# Side-chain swaps in a nanobody modelled against CopC

## The starting interface

The starting design was a 122-residue nanobody, modelled against the copper resistance protein CopC from Hyphomicrobiales. All structures and effects on binding described here were computed, and none was measured. Residues are numbered sequentially along each chain, not by an antibody scheme.

CopC sequence: MQRLLLIALAALTFTTAEATAHAHLKVSSPAAEATVPVAPTEVTITFTEALEGNLSRISIKDGAGTPVDGGDTHVVAGGDNKTLAVSVKGLAAGTYRVDWSAASVDTHKTTGSFQFTIKP

Starting nanobody: QVQLVETGGGLVQAGGSLRLSCAASGNISSFRSMGWYRQAPGKQRELVAAIYSNGRTNYADSVQGRFTISRDNAKNAVYLQMNSLTPEDTAVYFCNAVGEPPTVSEIPELYWGQGTQVTVSS

Structure prediction before any mutation:
Amino acid sequence: MQRLLLIALAALTFTTAEATAHAHLKVSSPAAEATVPVAPTEVTITFTEALEGNLSRISIKDGAGTPVDGGDTHVVAGGDNKTLAVSVKGLAAGTYRVDWSAASVDTHKTTGSFQFTIKP
Amino acid sequence: QVQLVETGGGLVQAGGSLRLSCAASGNISSFRSMGWYRQAPGKQRELVAAIYSNGRTNYADSVQGRFTISRDNAKNAVYLQMNSLTPEDTAVYFCNAVGEPPTVSEIPELYWGQGTQVTVSS
């Protein structure tokens, strides 16, 4: 009977190892591949893990490859530290490429990209 | 090479004010942000305030309304005005800058000053 309890304790240690996974994109605003009628004033990406903001980045370019973000990537304050934001200003109609890198608080880095379109 | 030099630390009575300065040298045209962190004995380094190249500011909750960060682009300098100081503000204050590499896949470079002691007596 006591040896069955030791097996249960080993299962608890297995669950803690799964908590070290890399940050993955969970949701964004604008949503990945969305068409939106109104230009946003910021782009946000929420990840599955808490982030190191200074080691993370969102880069946004227009169809000509011109940078259009404000260069102010930051973790959104007052929450769980899983959301990056960057400002954008005066975006015209068109398609925009978002490239991102996310460093989790345990320093694992992930990268990805998506697009969104502004069509009034 | 980027170098950050802090000045303005010292001893002050509770309720008093100090102004920290940080001058950057070297090629700084690619900085995302400059700012201030602090570390009290036995505690981890924490953000105090940051200012971004577009003028956005960010403050820790514990200093909101008491501290003001500002930037002088002509001097490549950042300042921290600290008002209504309490003993809990006692720490080594470090100037920080975040470099922005050309590509998103490159890791941003972090630059640190040597730190300046701020001591607030009761």
């Amino acid at each position: 009977m006591q040896r069955l309890l030791l097996i249960a304790l080993a299962a608890l240690t297995f669950t803690t190892a799964e908590a070290t996974a890399h940050a993955h994109l969970k949701v964004s605003s604008p949503a990945a591949e969305a068409t939106v009628p109104v230009a946003p004033t910021e782009v946000t990406i929420t990840f599955t893990e808490a982030l190191e903001g200074n080691l993370s980045r969102i880069s946004i370019k227009d169809g000509a490859g011109t940078p259009v973000d404000g260069g102010d990537t930051h973790v959104v304050a007052g929450g769980d530290n899983k959301t990056l934001a960057v400002s954008v200003k005066g975006l015209a109609a068109g398609t925009y490429r978002v490239d991102w890198s996310a460093a989790s608080v345990d320093t694992h880095k992930t990268t990805g990209s998506f697009q969104f379109t502004i069509k009034p | 090479q980027v170098q950050l030099v802090e000045t303005g630390g010292g001893l002050v009575q509770a309720g008093g004010s100090l102004r920290l300065s940080c001058a950057a040298s070297g090629n700084i045209s690619s900085f995302r942000s400059m700012g201030w962190y602090r570390q009290a004995p036995g505690k981890q380094r924490e953000l105090v305030a940051a200012i971004y190249s577009n003028g956005r500011t960010n403050y820790a909750d514990s200093v909101q309304g008491r501290f003001t960060i500002s930037r002088d682009n002509a001097k490549n300098a950042v300042y921290l005005q600290m008002n209504s100081l309490t003993p809990e503000d006692t720490a080594v204050y470090f100037c920080n800058a975040v470099g922005e590499p050309p590509t998103v896949s490159e890791i941003p470079e972090l630059y640190w000053g040597q730190g300046t002691q701020v001591t607030v007596s009761s």

The nanobody's CDR2 lay along a target loop bearing Asp72 and His74. Its CDR3 covered the target's helical Asn54 and Leu55 and reached across neighbouring strands, where binder Val104 rested against target Arg57, Ser59, Asp99 and Trp100. Each round altered the current lead, initially this design, and was compared with it.

## Around the target's Arg57 and Asp72

Round 1 combined Y52L and E100D and was predicted to be very harmful. In CDR2, leucine kept the tyrosine's contact with target Asp72 and also reached His74. In CDR3, the shorter aspartate preserved the salt bridge to target Arg57. Elsewhere, binder Arg32 gained hydrogen bonds, while binder Asn54 and Thr103 lost theirs to target Ser87 and Arg57, respectively. These mixed changes do not readily explain so large a penalty.

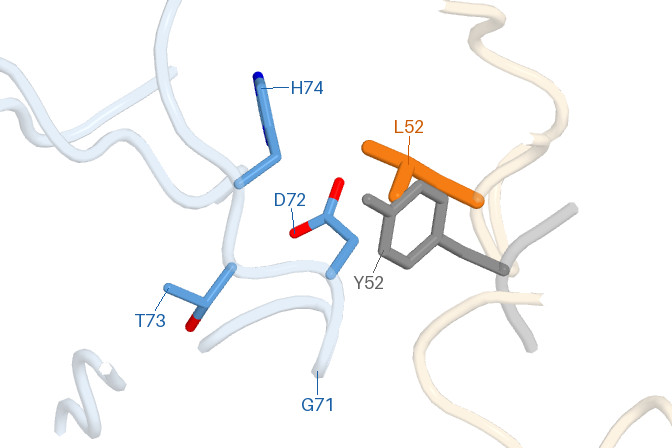
Y52L beside target Gly71 to His74, with the old side chain gray, the new one orange and target residues blue. In every panel, a dashed line is a polar contact in that particular model; some don't hold up in repeat predictions, and the text doesn't count them.

Round 2 tried P102G, which was predicted to be harmful. Proline and glycine alike only grazed target Arg57 from this CDR3 position. Proline restricts the backbone whereas glycine frees it, so the cost may have come from a looser loop.

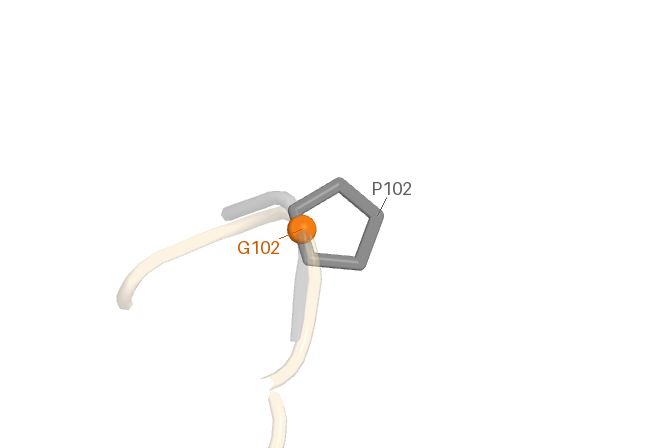
P102G, with no target residue near enough to be drawn.

In round 3, R32Y and V98T were together predicted to be helpful. Arg32 of CDR1 had hydrogen-bonded to the backbone of target Gly53 and Ser56. Tyrosine instead lay against target Arg57, Gly71, Asp72 and Thr73, hydrogen-bonding to the backbone of Asp72 and Thr73 and to the Thr73 side chain. A broad ring with a polar tip plausibly suits this stretch of exposed backbone. Thr98 in CDR3, similar in shape to valine, kept the contact with target Asn54.

Binder Tyr52 and Asn58 also gained contact with target His74, and Asn58 bonded to the backbone of target Val75, while binder Glu100, Pro101 and Thr103 gave up contacts with Arg57. Although the contacts point toward the tyrosine, neither swap was tested alone. Both were carried forward in the new lead.

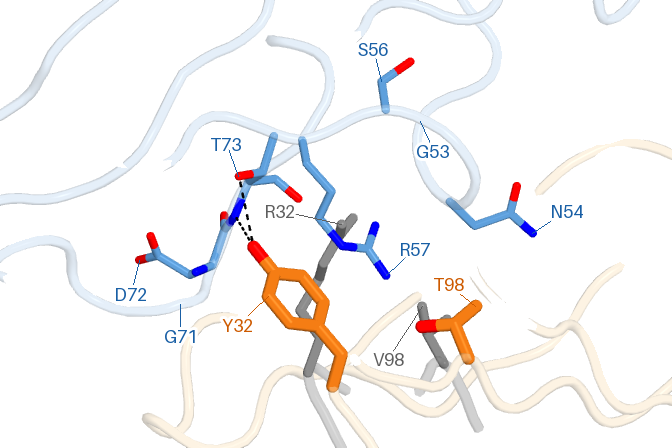
R32Y and V98T with target Gly53, Asn54, Ser56, Arg57 and Gly71 to Thr73.

For round 4, T98A with L110R, the prediction was strongly harmful. These CDR3 positions had both touched target Asn54, with Leu110 also meeting Leu55, and the variant could not be placed reliably on the target. Alanine may have left a gap, or arginine may have been a poor neighbour for the nonpolar Leu55.

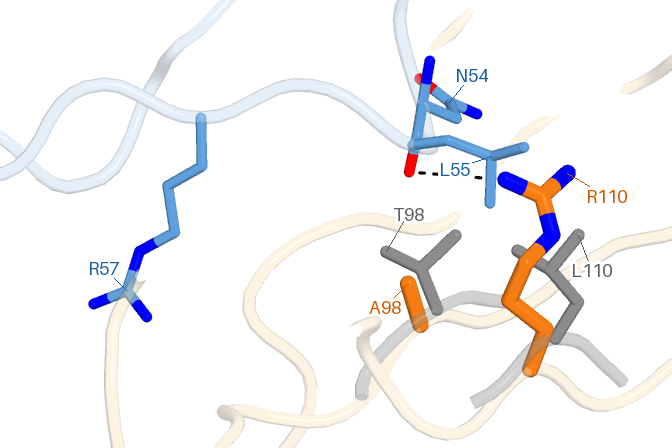
L110R and T98A near target Asn54, Leu55 and Arg57.

## CDR2 and the loop from Gly70 to Val75

The swap in round 5, N54H, was predicted to be very harmful. The binder's Asn54 had hydrogen-bonded to target Asp72 and the backbone of Gly70, whereas histidine merely brushed Gly70. Binder Tyr52 and Arg56 lost contact with target His74, and Asn58 lost its bond to Val75, although Arg56 gained one to target Ser87. The compact amide apparently fitted a polar niche that the larger ring could not.

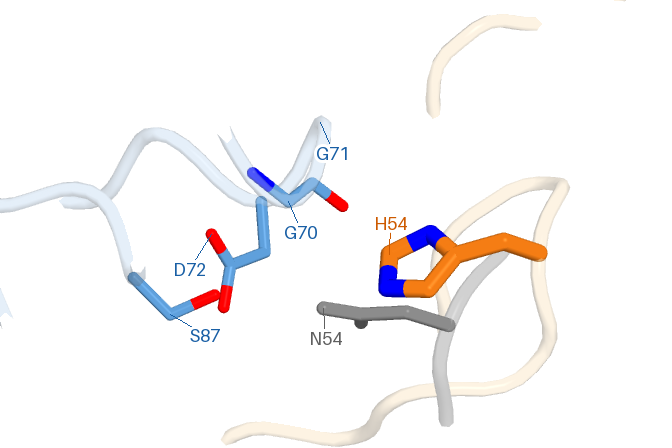
N54H with target Gly70, Gly71, Asp72 and Ser87.

Round 6 introduced R56H and was predicted to be harmless, though no improvement. Histidine kept the arginine's contacts with target Asp72 and His74 but not its salt bridge to Asp72, and binder Ile107 gained contact with target Lys109. Covering this surface may therefore have mattered more than pairing charges. The current lead retained Arg56.

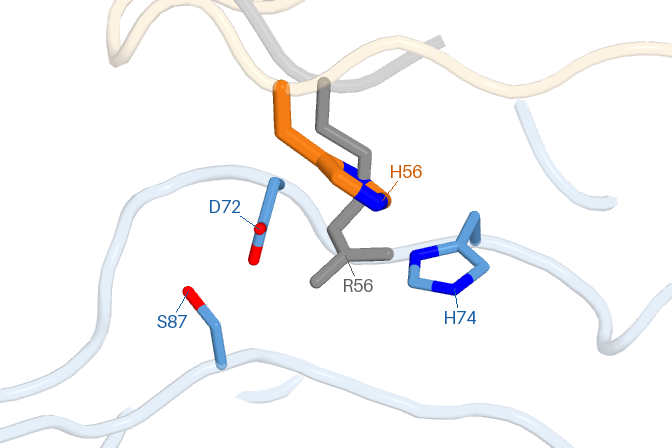
R56H with target Asp72, His74 and Ser87.

Y52H and N58D, paired in round 7, were predicted to be harmful. Tyr52 had spanned target Asp72, Thr73 and His74, but the smaller histidine reached only Asp72. Asp58 scarcely met His74 and lost the hydrogen bond to the Val75 backbone, perhaps because aspartate lacks asparagine's amide donor. Binder Thr98 also lost contact with target Asn54.

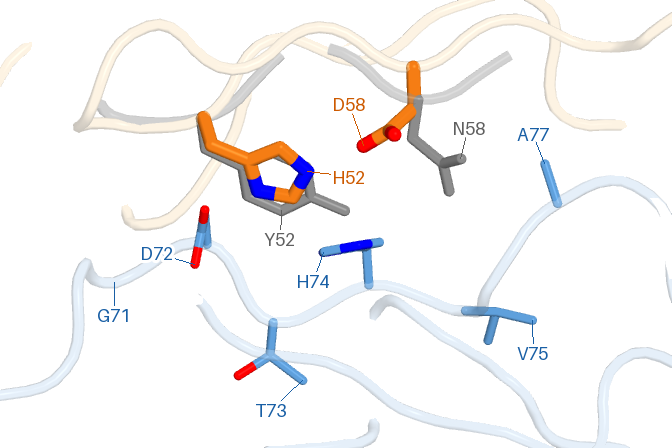
Y52H and N58D with target Gly71 to Val75 and Ala77.

Round 8 brought together Y32F and Y52G, with a strongly harmful predicted effect. Both tyrosines had lain against the target's Asp72 loop. Phenylalanine removed the hydroxyl available for hydrogen bonding at 32, and glycine removed the whole side chain at 52. No dependable binding mode emerged, and either loss could have been responsible.

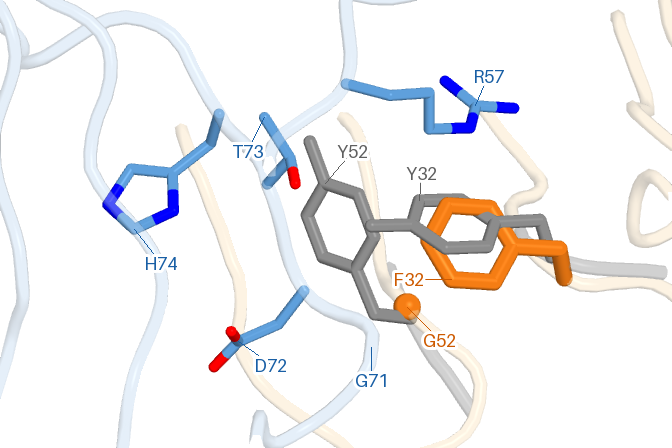
Y32F and Y52G, laid onto the earlier design's pose, with target Arg57 and Gly71 to His74.

In round 9, R56S and T98I were likewise predicted to be very harmful, and the position of the nanobody became uncertain. Serine was probably too short to cover target Asp72 and His74 as arginine and histidine had. Isoleucine, meanwhile, put a larger nonpolar group beside the target's polar Asn54. Their effects could not be separated.

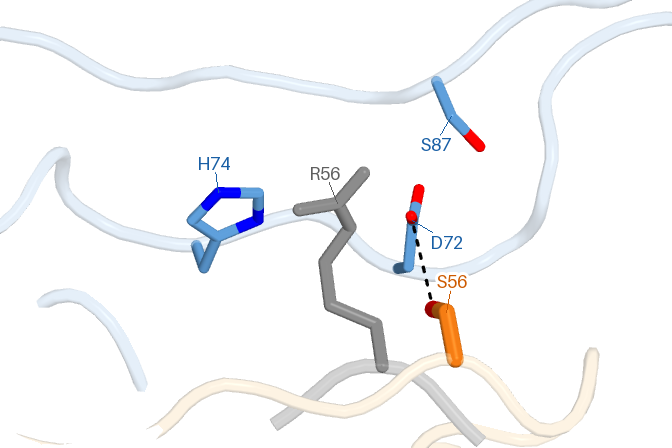
R56S with target Asp72, His74 and Ser87.

## CDR1 and CDR3 beside Arg57

Round 10 tested Y32M alone, and it was predicted to be very harmful. Without the tyrosine that linked target Arg57 to the Gly71–Thr73 segment, the model offered no trustworthy complex. Methionine is sizeable but flexible and has neither ring nor hydroxyl, which suggests that bulk alone was insufficient here.

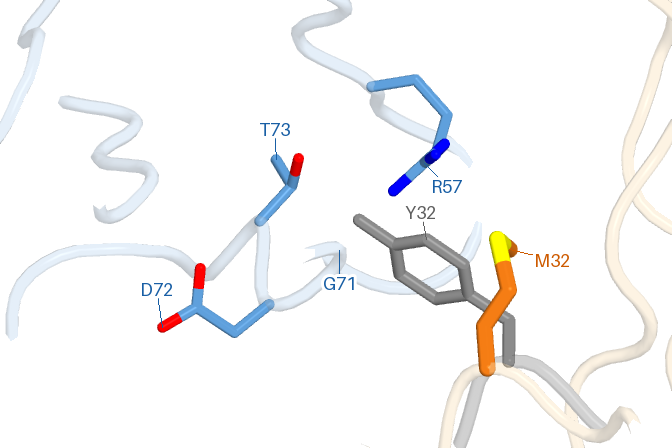
Y32M with target Arg57 and Gly71 to Thr73.

The pairing of Y32T and P108E in round 11 was also predicted to be very harmful, leaving the binding mode unresolved. Threonine has a hydroxyl but far less reach than tyrosine. Glutamate replaced a CDR3 proline that had nestled against target Leu55 and Arg57, and any attraction to that arginine was apparently not enough to compensate.

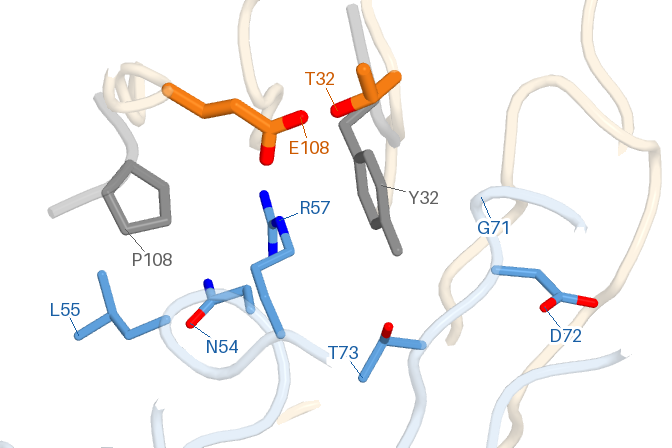
P108E and Y32T, laid onto the earlier design's pose, with target Asn54, Leu55, Arg57 and Gly71 to Thr73.

G99L, in round 12, proved strongly harmful in the prediction. The binder's Gly99 had hydrogen-bonded through its backbone to target Arg57, and the leucine variant had no reliable placement. Glycine permits backbone angles that other residues resist, so leucine may have distorted or crowded CDR3.

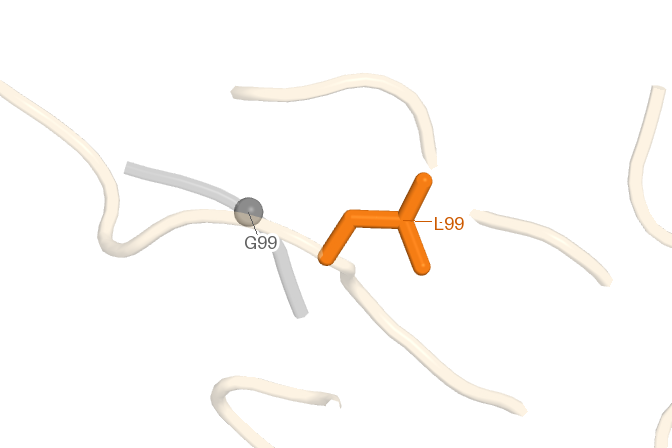
G99L, with no target residue close enough to appear.

Round 13 made the single swap P108K, predicted to be very harmful. Here too the complex could not be modelled with confidence. Lysine might be repelled by target Arg57, but the oppositely charged glutamate had also fared badly, albeit alongside Y32T. Loss of proline's rigidity and its nonpolar contact with target Leu55 would fit both results.

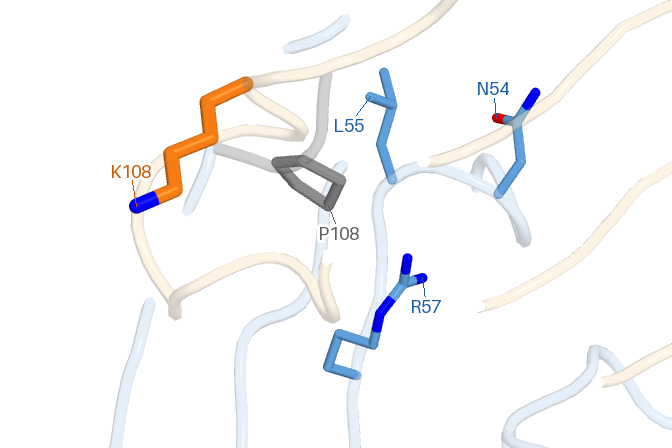
P108K, laid onto the earlier design's pose, with target Asn54, Leu55 and Arg57.

## Across the CDR2 and CDR3 surfaces

Round 14 applied Y52H by itself, and the predicted effect was very harmful. No convincing placement remained, suggesting that histidine could not substitute for tyrosine's coverage of target Asp72 to His74. The same swap had cost less when accompanied by N58D, a difference that the contacts do not explain.

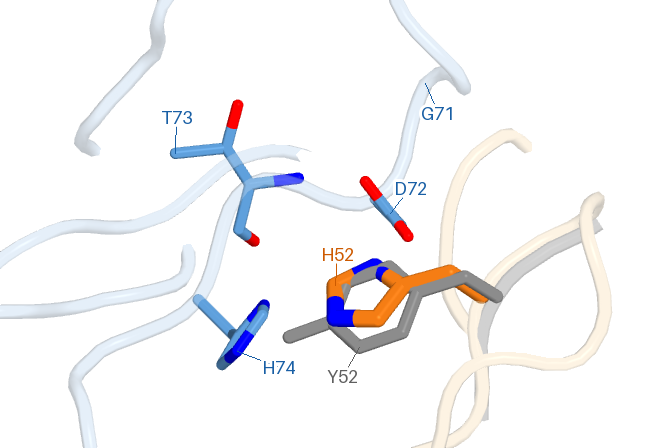
Y52H, laid onto the earlier design's pose, with target Gly71 to His74.

S53R and L110S, combined in round 15, were predicted to be helpful. At CDR2 position 53, arginine only skimmed target Gly71, as serine had. Ser110 largely gave up leucine's contacts with target Asn54 and Leu55. Binder Tyr37, in the framework, exchanged its hydrogen bond to target Asn54 for a packing contact, and Ile107 came against target Lys109. Arginine might favour the acidic Asp72 loop from a distance, or serine might let CDR3 settle, but the contacts give no clear reason for the gain. Both swaps entered the current lead.

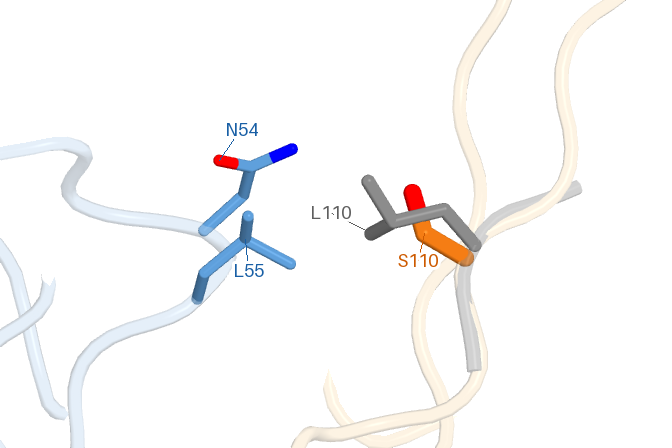
L110S with target Asn54 and Leu55.

Round 16 joined Y52G to V104D and was predicted to be very harmful, with no dependable model of the complex. Glycine again stripped away the ring that lay against target Asp72 and His74. Aspartate put a charge where valine had fitted among target Arg57, Ser59, Asp99 and Trp100, possibly clashing with the like charge of Asp99. Since other replacements of Tyr52 had already fared poorly, the penalty cannot be assigned to V104D.

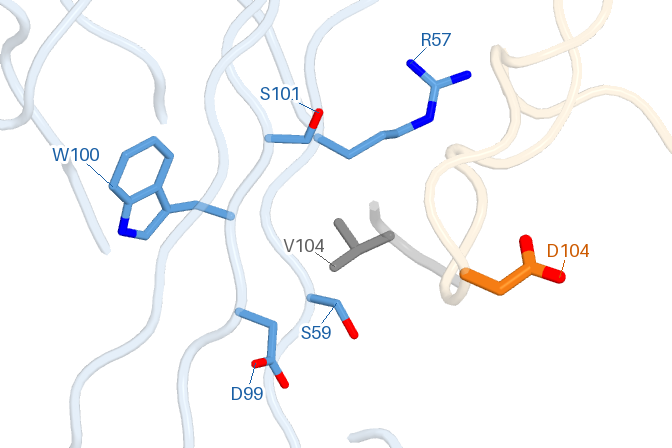
V104D, laid onto the earlier design's pose, with target Arg57, Ser59 and Asp99 to Ser101.

In round 17, R56F was predicted to be helpful. In the current lead, Arg56 by now only rested against target Asp72, without its earlier salt bridge. Phenylalanine kept that contact and also reached His74. A flat, rigid ring plausibly covers this surface well, consistent with the earlier tolerance of histidine. The swap was retained.

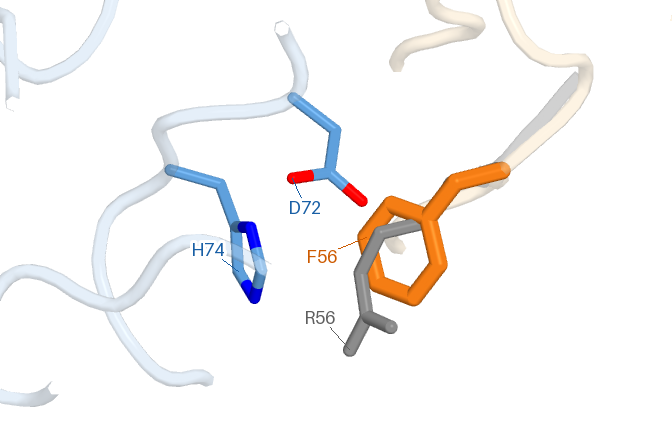
R56F with target Asp72 and His74.

## What the CopC surface favours

The best design carried R32Y, S53R, R56F, V98T and L110S. It was predicted to be a large improvement on the start, and its interface was modelled with confidence.

Final nanobody: QVQLVETGGGLVQAGGSLRLSCAASGNISSFYSMGWYRQAPGKQRELVAAIYRNGFTNYADSVQGRFTISRDNAKNAVYLQMNSLTPEDTAVYFCNATGEPPTVSEIPESYWGQGTQVTVSS

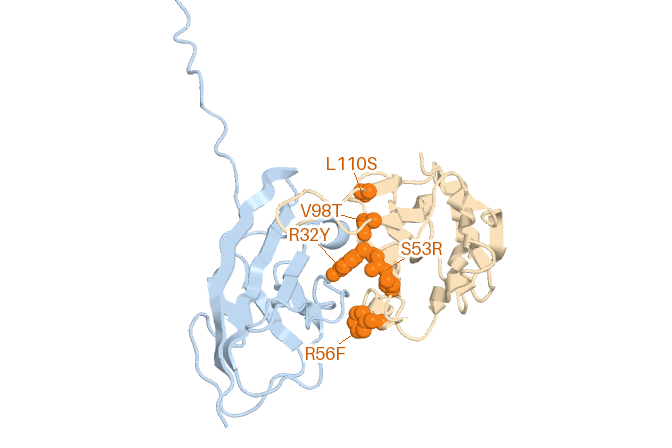
The whole final complex, with CopC pale blue, the nanobody pale orange and side chains that differ from the start as orange spheres.

Along the target's loop from Gly70 to Val75, the predictions favour aromatic coverage combined with well-placed hydrogen bonds. On the binder, that means tyrosine at 32 and 52, phenylalanine at 56, where positive charge appeared dispensable, and a compact asparagine at 54. Asn58, which bonds to the target's backbone, also seems worth keeping, though it was never changed alone.

Around the target's Asn54, Leu55 and Arg57, the predictions favour preserving the shape of CDR3 through Gly99, Pro102 and Pro108. With less certainty, they support a medium-sized threonine at 98 and a nonpolar valine at 104 against the target's strands. Arg53 and Ser110 were favoured only as a pair, and neither made substantial contact. The predictions argue against replacing either tyrosine with a smaller or nonaromatic residue, enlarging the binder's Asn54 or Gly99, and exchanging Pro108 for a charged side chain.